Biochemist: The target is a 5-oxoprolinase subunit B family protein from Actinomycetes, or possibly one domain of it: MTFAPGAGGVVRRLIGETLAGLDGDGAGAARAAGALVTIPVRYDGPDLAEVARRSGLTAAEVVSRHCAPTYVAEFIGFAPGFAYLGGLDPALRLPRLESPRTRVPAGAVGIAGDYTAVYPRPSPGGWLLLGTTTMTLFDLAEDPPTPLRAGARVRFEAIG

The starting design is a 63-residue minibinder: GFSKEEELFADFIEALKNSDLEEAKEAYKEFVEYLEKYFGIYIDEFEFDEIIEEWKEYVRRLQ

A model of the two together, with the target as the first chain:
């Protein structure tokens, strides 16, 4: 079975409209599509060297290519604030770890397959970890509780 | 159509919106099993209740 051209955008829009309806006041997906979230990242991840080796790049080139795109939050998943960010450079599209880590910290920046994401909470995980951010991705004390709703535009900025 | 992960997530969110906690836990478990298999996202079962409560409160805040 093949998906019709453009059909994936319709599906994501419907899910985004469901969450936007929960947001109230008519400011949901359209507002999110216009906003840019910049996430500061220290590229000190335990898998950075391995990603460089497997992609045929230097570590600096991995960082540069991870920072270059403007990503789109295509889907919000396992926990609030966890957004699957589409737009990953093809050279960085590597499979997840065969044996997951028992604990990935909150703020970990990872890649797997077509996606990059930031873990909003500690959890076990199999994504390849490039770095960390101290930016809070989900906090019920904030309004909104997360900047990463479906359709949000995201860039990573290397620090340190 | 919807991807499988999108369908499973929608089922979970609908159960939360209907305040059907048992249905929500079942839907969330199925969603997590799919995420583990195809996306490499692993969630400790002992964390399920806490994460579901975070989603419930987030959904409530959006209404």
């Amino acid at each position: 079975m093949t998906f019709a051209p453009g059909a994936g955008g319709v599906v994501r829009r419907l899910i985004g409209e469901t969450l936007a309806g929960l947001d109230g006041d008519g400011a949901g997906a359209a507002r999110a599509a216009g906003a840019l979230v910049t996430i500061p990242v220290r590229y000190d991840g335990p898998d950075l060297a391995e990603v460089a080796r497997r992609s045929g790049l230097t570590a600096a080139e991995v960082v540069s290519r991870h920072c270059a795109p403007t990503y789109v939050a295509e889907f919000i998943g396992f926990a609030p604030g966890f957004a699957y960010l589409g737009g990953l450079d093809p050279a960085l599209r590597l499979p997840r770890l065969e044996s997951p880590r028992t604990r990935v910290p909150a703020g970990a920046v990872g890649i797997a397959g077509d996606y990059t994401a930031v873990y909003p909470r500690p959890s076990p995980g199999g994504w390849l970890l490039l770095g960390t951010t101290t930016m809070t991705l989900f906090d019920l004390a904030e309004d909104p509780p997360t900047p990463l709703r479906a359709g949000a535009r995201v860039r990573f900025e290397a620090i340190g | 159509g919807f991807s499988k992960e999108e369908e499973l997530f929608a089922d979970f969110i609908e159960a939360l919106k209907n305040s059907d906690l048992e249905e929500a836990k079942e839907a969330y478990k199925e969603f997590v099993e799919y995420l583990e298999k195809y996306f490499g996202i692993y969630i400790d079962e002992f964390e399920f209740d806490e994460i579901i409560e975070e989603w419930k409160e987030y959904v409530r805040r959006l209404q």

How does it sit?

Structural biologist: It has three helices. On the first, binder F2, E6 and F9 rest against target I15 and L19. Binder Y28 on the second and W55 on the third hydrogen-bond to the backbone of target F78, in a loop that binder I43 and I51 also touch. Binder E50 and E54 form salt bridges with target R121, and the third helix runs on toward target L140.

All the structures and binding effects here are computed, not measured. Each mutant is built on and compared with the best design so far, the reference.

Biochemist: Is complex formation favoured or disfavoured by G1N, L35A and V59T together?

Structural biologist: Strongly disfavoured, in the prediction, and the mutant has no reliable placement on the target. None of these binder positions has a steady contact beforehand, so the contacts don't explain it. Trimming L35 might loosen the binder's own core.

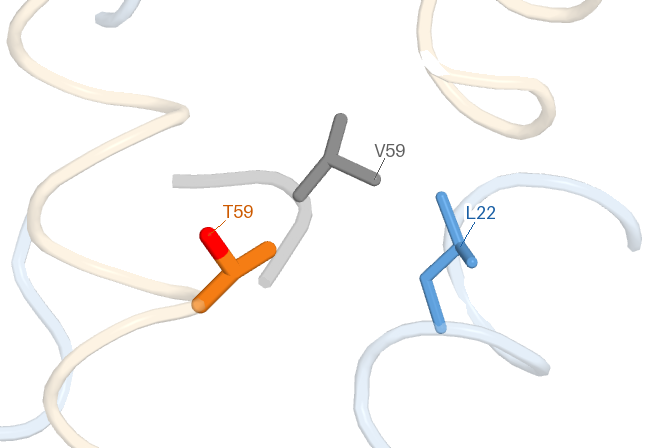
V59T is overlaid on the reference pose near target L22, with the old side chain gray, the new one orange and target residues blue. Throughout, dashed lines are the polar contacts of just the one model drawn; the text goes by what most predictions agree on, which may be fewer bonds.

Biochemist: How would binding shift if the binder took on F31L and E54R?

Structural biologist: It would likely weaken greatly, and the pose becomes uncertain. Binder F31 normally lies against target F75, while E54 touches target P80 and pairs with R121. An arginine there would face another positive charge, a plausible cause, though F31L may contribute.

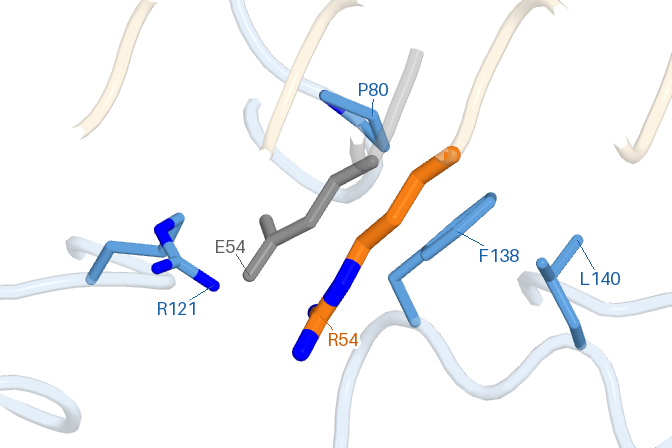
E54R is shown with target P80, R121, F138 and L140.

Biochemist: Is the L62V mutant better, worse or the same?

Structural biologist: Worse, by prediction, with no dependable pose. Binder L62 has no consistent target contact to lose. Valine suits a helix less well than leucine, but the cause is unclear.

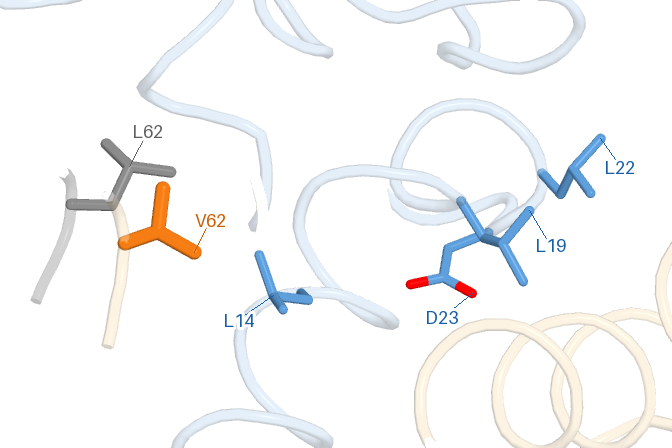
L62V is shown with target L14, L19, L22 and D23.

Biochemist: What consequence do F2L, W55K and Q63P have?

Structural biologist: Predicted binding becomes much weaker, and no clear pose emerges. In the reference, binder F2 touches target I15 and Q63 has no steady partner. Binder W55 covers target A79 and P80 and hydrogen-bonds to the F78 backbone. Lysine cannot supply that broad ring, so I suspect W55K, although it isn't isolated.

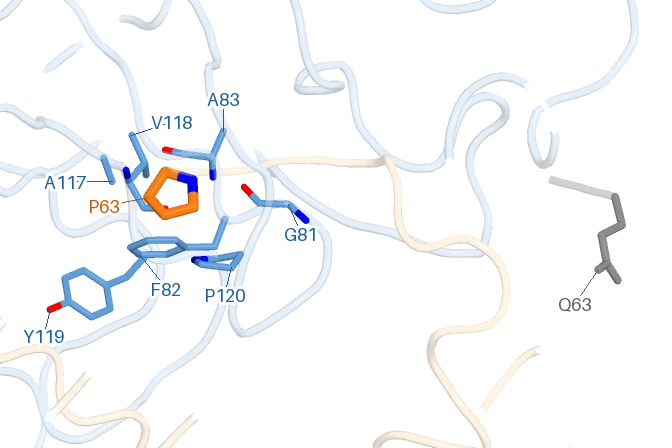
Q63P is overlaid on the reference pose, with target G81 to A83 and A117 to P120.

Biochemist: Does F9Y favour or disfavour the complex?

Structural biologist: It is predicted to disfavour it, leaving the binder's position uncertain. Binder F9 sits against target L19. Tyrosine adds a hydroxyl, which may be costly to fit against a hydrophobic surface.

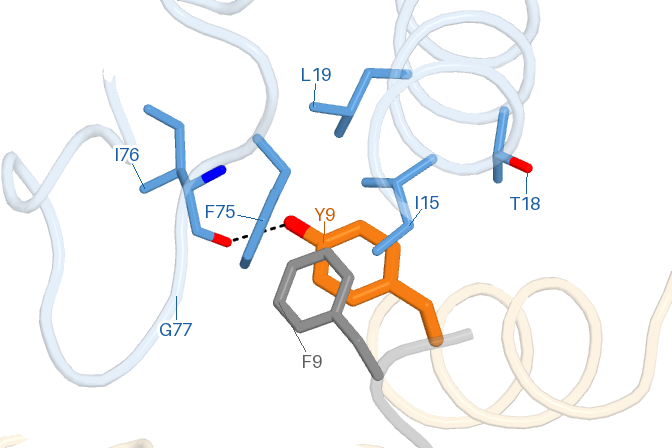
F9Y is shown with target I15, T18, L19 and F75 to G77.

Biochemist: How would binding shift with Y28D and E36R?

Structural biologist: It would probably weaken a great deal, with no convincing pose. Binder Y28 hydrogen-bonds to the backbone of target F78, and aspartate is probably too short to replace it. Binder E36 has no steady contact, but its mutation can't be ruled out.

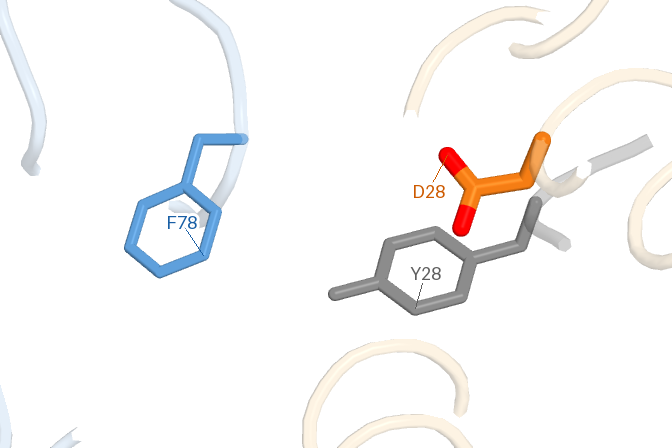
Y28D is shown beside target F78.

Biochemist: How does the mutant with F9L, R61K and L62V compare with the reference?

Structural biologist: It is predicted to bind better and becomes the reference. The pose shifts. Binder L9 keeps the contact with target L19 and adds F75. Binder K61 retains arginine's hydrogen bond to the target L140 backbone, loses the one to E142, and rests on P145 instead of L140. Binder V62 now meets target L22 and G24. Binder F2 also spreads onto target R12, G16 and L19, while binder E6 leaves target I15.

Since L62V alone is unfavourable, any benefit from it seems to depend on its companions.

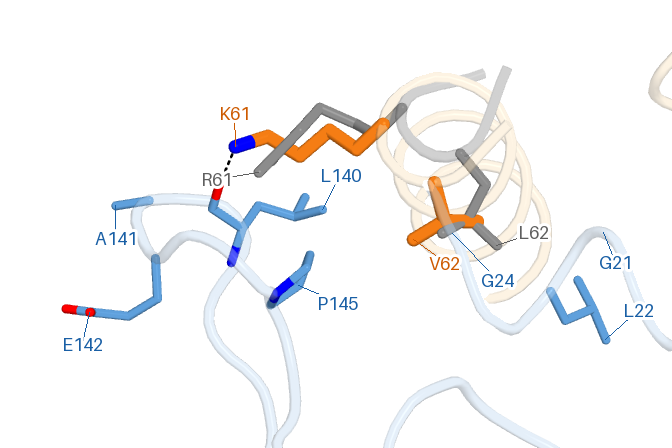
R61K and L62V are shown with target residues including L22, G24, L140, E142 and P145.

Biochemist: What does I41E do to binding?

Structural biologist: Modelled binding becomes stronger, and the mutation is kept. In the current pose, binder I41 lies against target F78, F82 and W127. Glutamate still touches both phenylalanines and now hydrogen-bonds to W127. The site seems to suit a carbon stem with a polar tip.

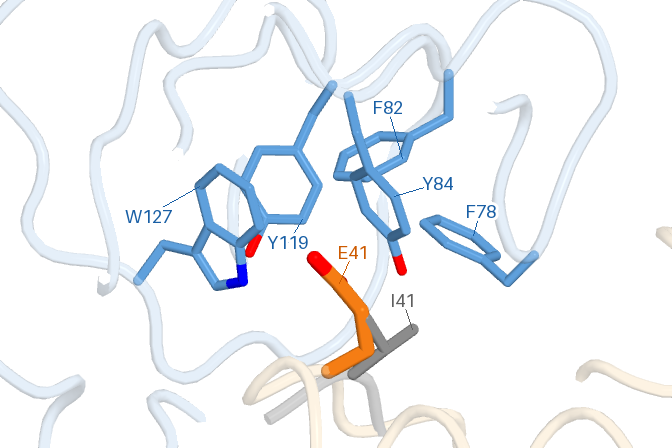
I41E is shown with target F78, F82, Y84, Y119 and W127.

Biochemist: Is complex formation favoured or disfavoured by V32I and F39H?

Structural biologist: Strongly favoured, according to the prediction, so both carry forward. Binder V32 only grazes target F78, whereas the longer isoleucine settles against it. Binder H39 keeps phenylalanine's contact with target Y84 and its backbone hydrogen bond to W127, but gives up Y115. Elsewhere binder Y58 gains target L22, while binder F2 and E14 lose their packing against target L19 and T18, respectively. Fuller coverage of F78 could explain the gain, but the mutations aren't separated.

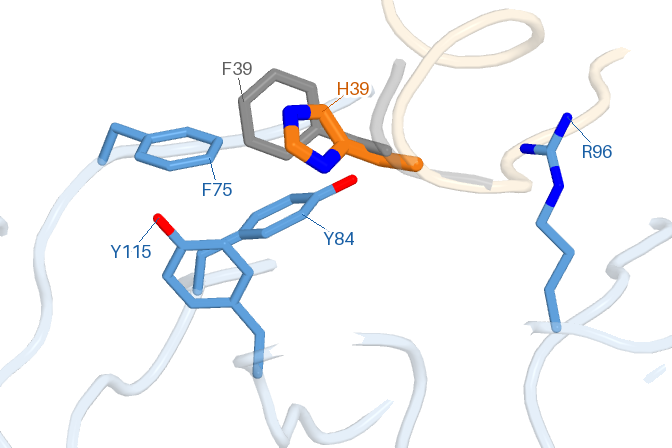
F39H is shown with target F75, Y84, R96 and Y115.

Biochemist: How would binding respond to H39A and I51K?

Structural biologist: It would likely weaken sharply, and the pose is no longer trustworthy. Alanine removes the binder ring that meets target Y84. Binder I51 lies against target F78, A79 and R121, so lysine brings a positive charge to hydrophobic surface beside an arginine. Either could be responsible.

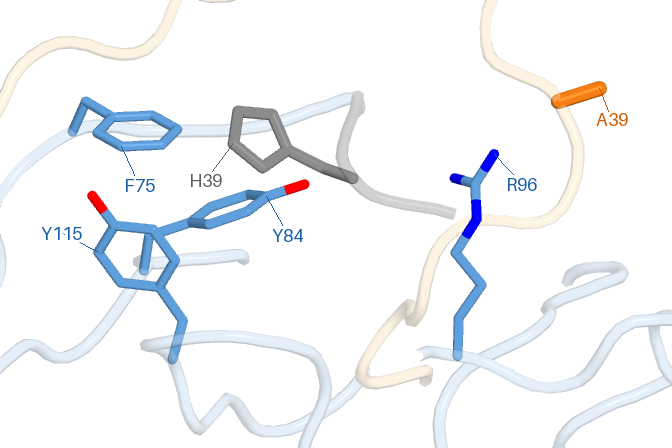
H39A is overlaid on the reference pose, with target F75, Y84, R96 and Y115.

Biochemist: Is the mutant with E7F and E50Y better, worse or the same?

Structural biologist: Far worse, as modelled. Binder F7 rests on target I15, which glutamate hardly reaches. Binder Y50 trades the salt bridge with target R121 for a hydrogen bond to the P122 backbone and contact with S123 and P124.

The pose shifts, and binder F2, E41 and Y58 gain contacts. However, binder L35 leaves target G77, and binder E36 and K37 lose backbone hydrogen bonds to target R96. The new contacts apparently don't repay the losses.

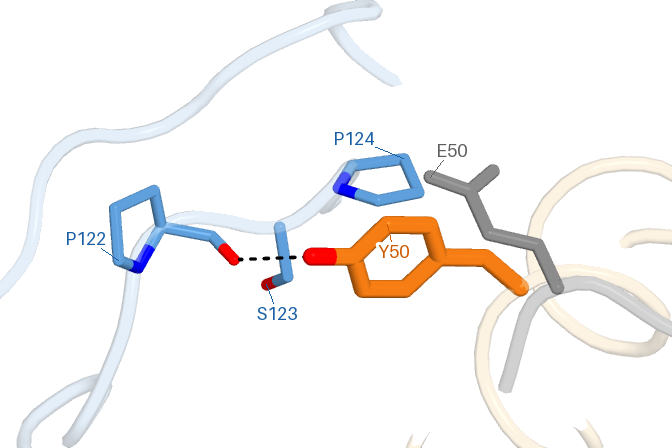
E50Y is shown with target P122, S123 and P124, with the old binder overlaid on the new pose.

Biochemist: What is the consequence of E5K?

Structural biologist: Predicted binding becomes much weaker. Either side chain at binder position 5 touches target F75, and the only loss is between binder Y58 and target L22. That hardly explains so large a drop. The charge reversal may matter, perhaps through longer-range electrostatics.

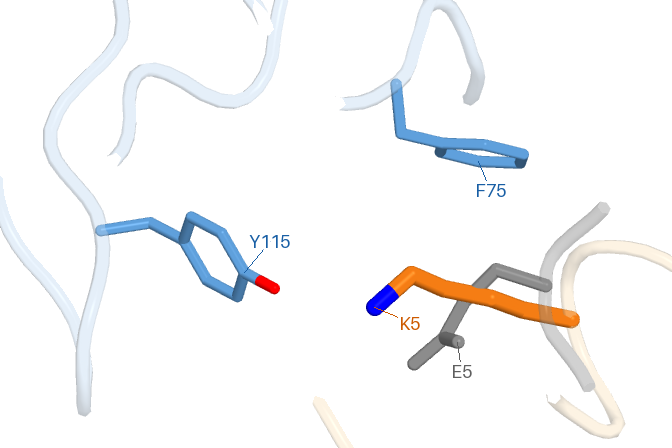
E5K is shown with target F75 and Y115.

Biochemist: Do F31K and I43V favour or disfavour the complex?

Structural biologist: They are predicted to favour it, and this mutant becomes the reference. Binder F31 simply rests on target G77, whereas lysine hydrogen-bonds to the backbone of target I76 and G77. Its amine suits backbone carbonyls, which a phenyl ring cannot satisfy. Binder V43 keeps isoleucine's contact with target F78. The new bonds are the likelier explanation, though neither mutation appears alone.

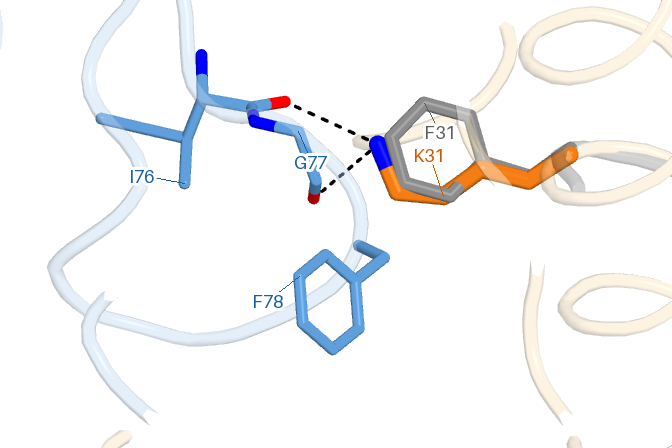
F31K is shown with target I76, G77 and F78.

Biochemist: How would binding shift with E57M?

Structural biologist: It would probably not shift appreciably, so the reference stays. Both glutamate and methionine lie against target L140, suggesting that the carbon stem is enough. Binder L9 gains target I76 and binder H39 gains target Y115, while binder Y58 loses target T146.

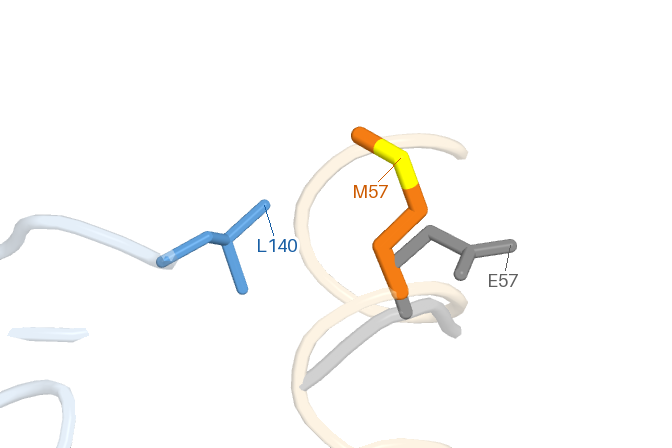
E57M is shown beside target L140.

Biochemist: Where does the mutant with E7N, L9R and E14Q stand?

Structural biologist: It is predicted to be far worse, with no credible pose. In the reference, binder E7 touches target I15, L9 touches target L19, and E14 both contacts and hydrogen-bonds to target T18. Arginine against L19 is my main suspect, consistent with the tyrosine result, but the mutant also removes two negative charges.

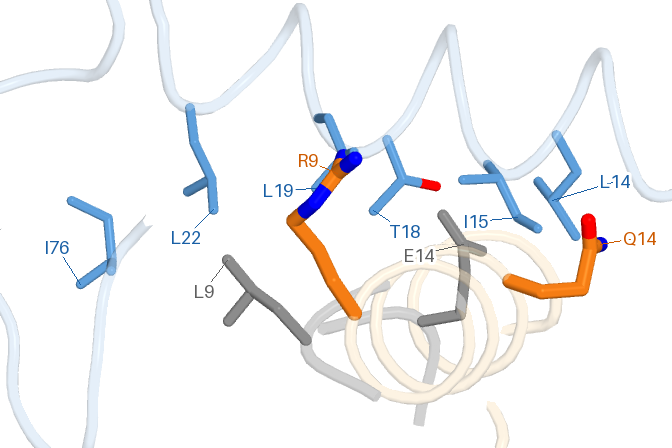
L9R and E14Q are overlaid on the reference pose, with target residues including I15, T18, L19 and L22.

Biochemist: What consequence do E7Y and V59A have?

Structural biologist: Computed binding becomes much weaker. Binder Y7 still touches target I15, and position 59 has no steady contact either way. But binder F2, A10 and I13 lose target G16, T18 and L22, respectively. The first helix may be seated less well, through added bulk at 7 or looser internal packing at 59.

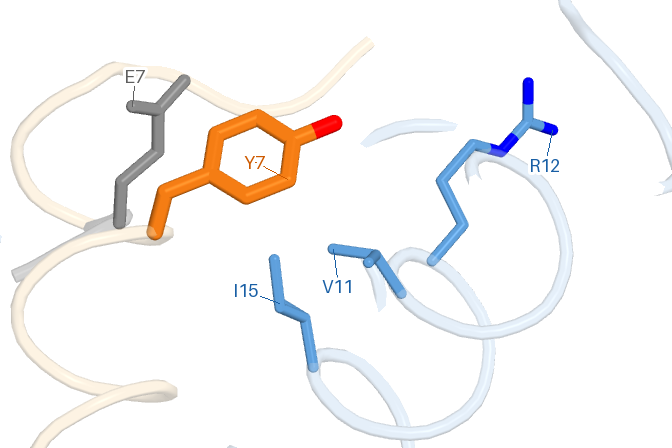
E7Y is shown with target V11, R12 and I15.

Biochemist: Which design is best overall?

Structural biologist: The one carrying F9L, F31K, V32I, F39H, I41E, I43V, R61K and L62V. It has a confidently modelled interface and is predicted to bind far better than the start.

Its sequence is: GFSKEEELLADFIEALKNSDLEEAKEAYKEKIEYLEKYHGEYVDEFEFDEIIEEWKEYVRKVQ

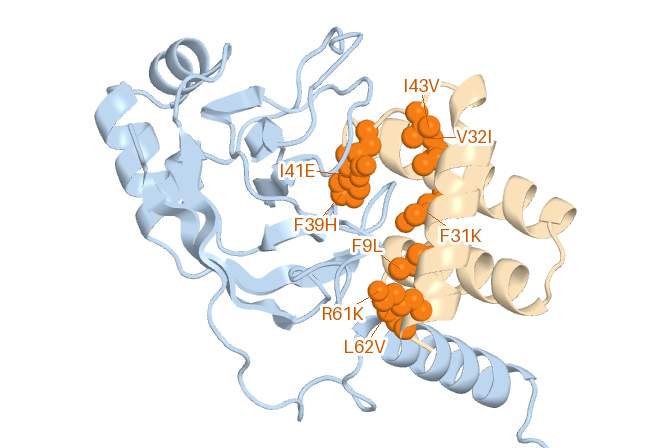
The whole final complex has the target in pale blue, the binder in pale orange and side chains that differ from the start as orange spheres.

Biochemist: So what does this target want from a binder?

Structural biologist: The predictions favour covering the target's loop around F78 with hydrophobic side chains, here binder I32, L35, V43, I51 and W55, while hydrogen-bonding to its backbone through binder Y28, K31, E41 and W55. In the final model, E41 bonds to target F78 and Y84 rather than W127, so its partner varies. Both favoured forms of binder position 39 put a ring against target Y84.

The models also favour acids at binder 47, 50 and 54 around target R121, and nonpolar residues at binder 2, 9, 10 and 13 along the target helix bearing I15, L19 and L22. Binder Y58, K61 and V62 hold the far end, around target L22, L140 and P145, while position 57 tolerates glutamate or methionine.

They argue against lysine at binder 5 and tyrosine at 9. With less certainty, since these come in combinations, they also disfavour positive charge at 9, 51 or 54, aromatics at 7 or 50, and losing the rings at 28, 39 or 55.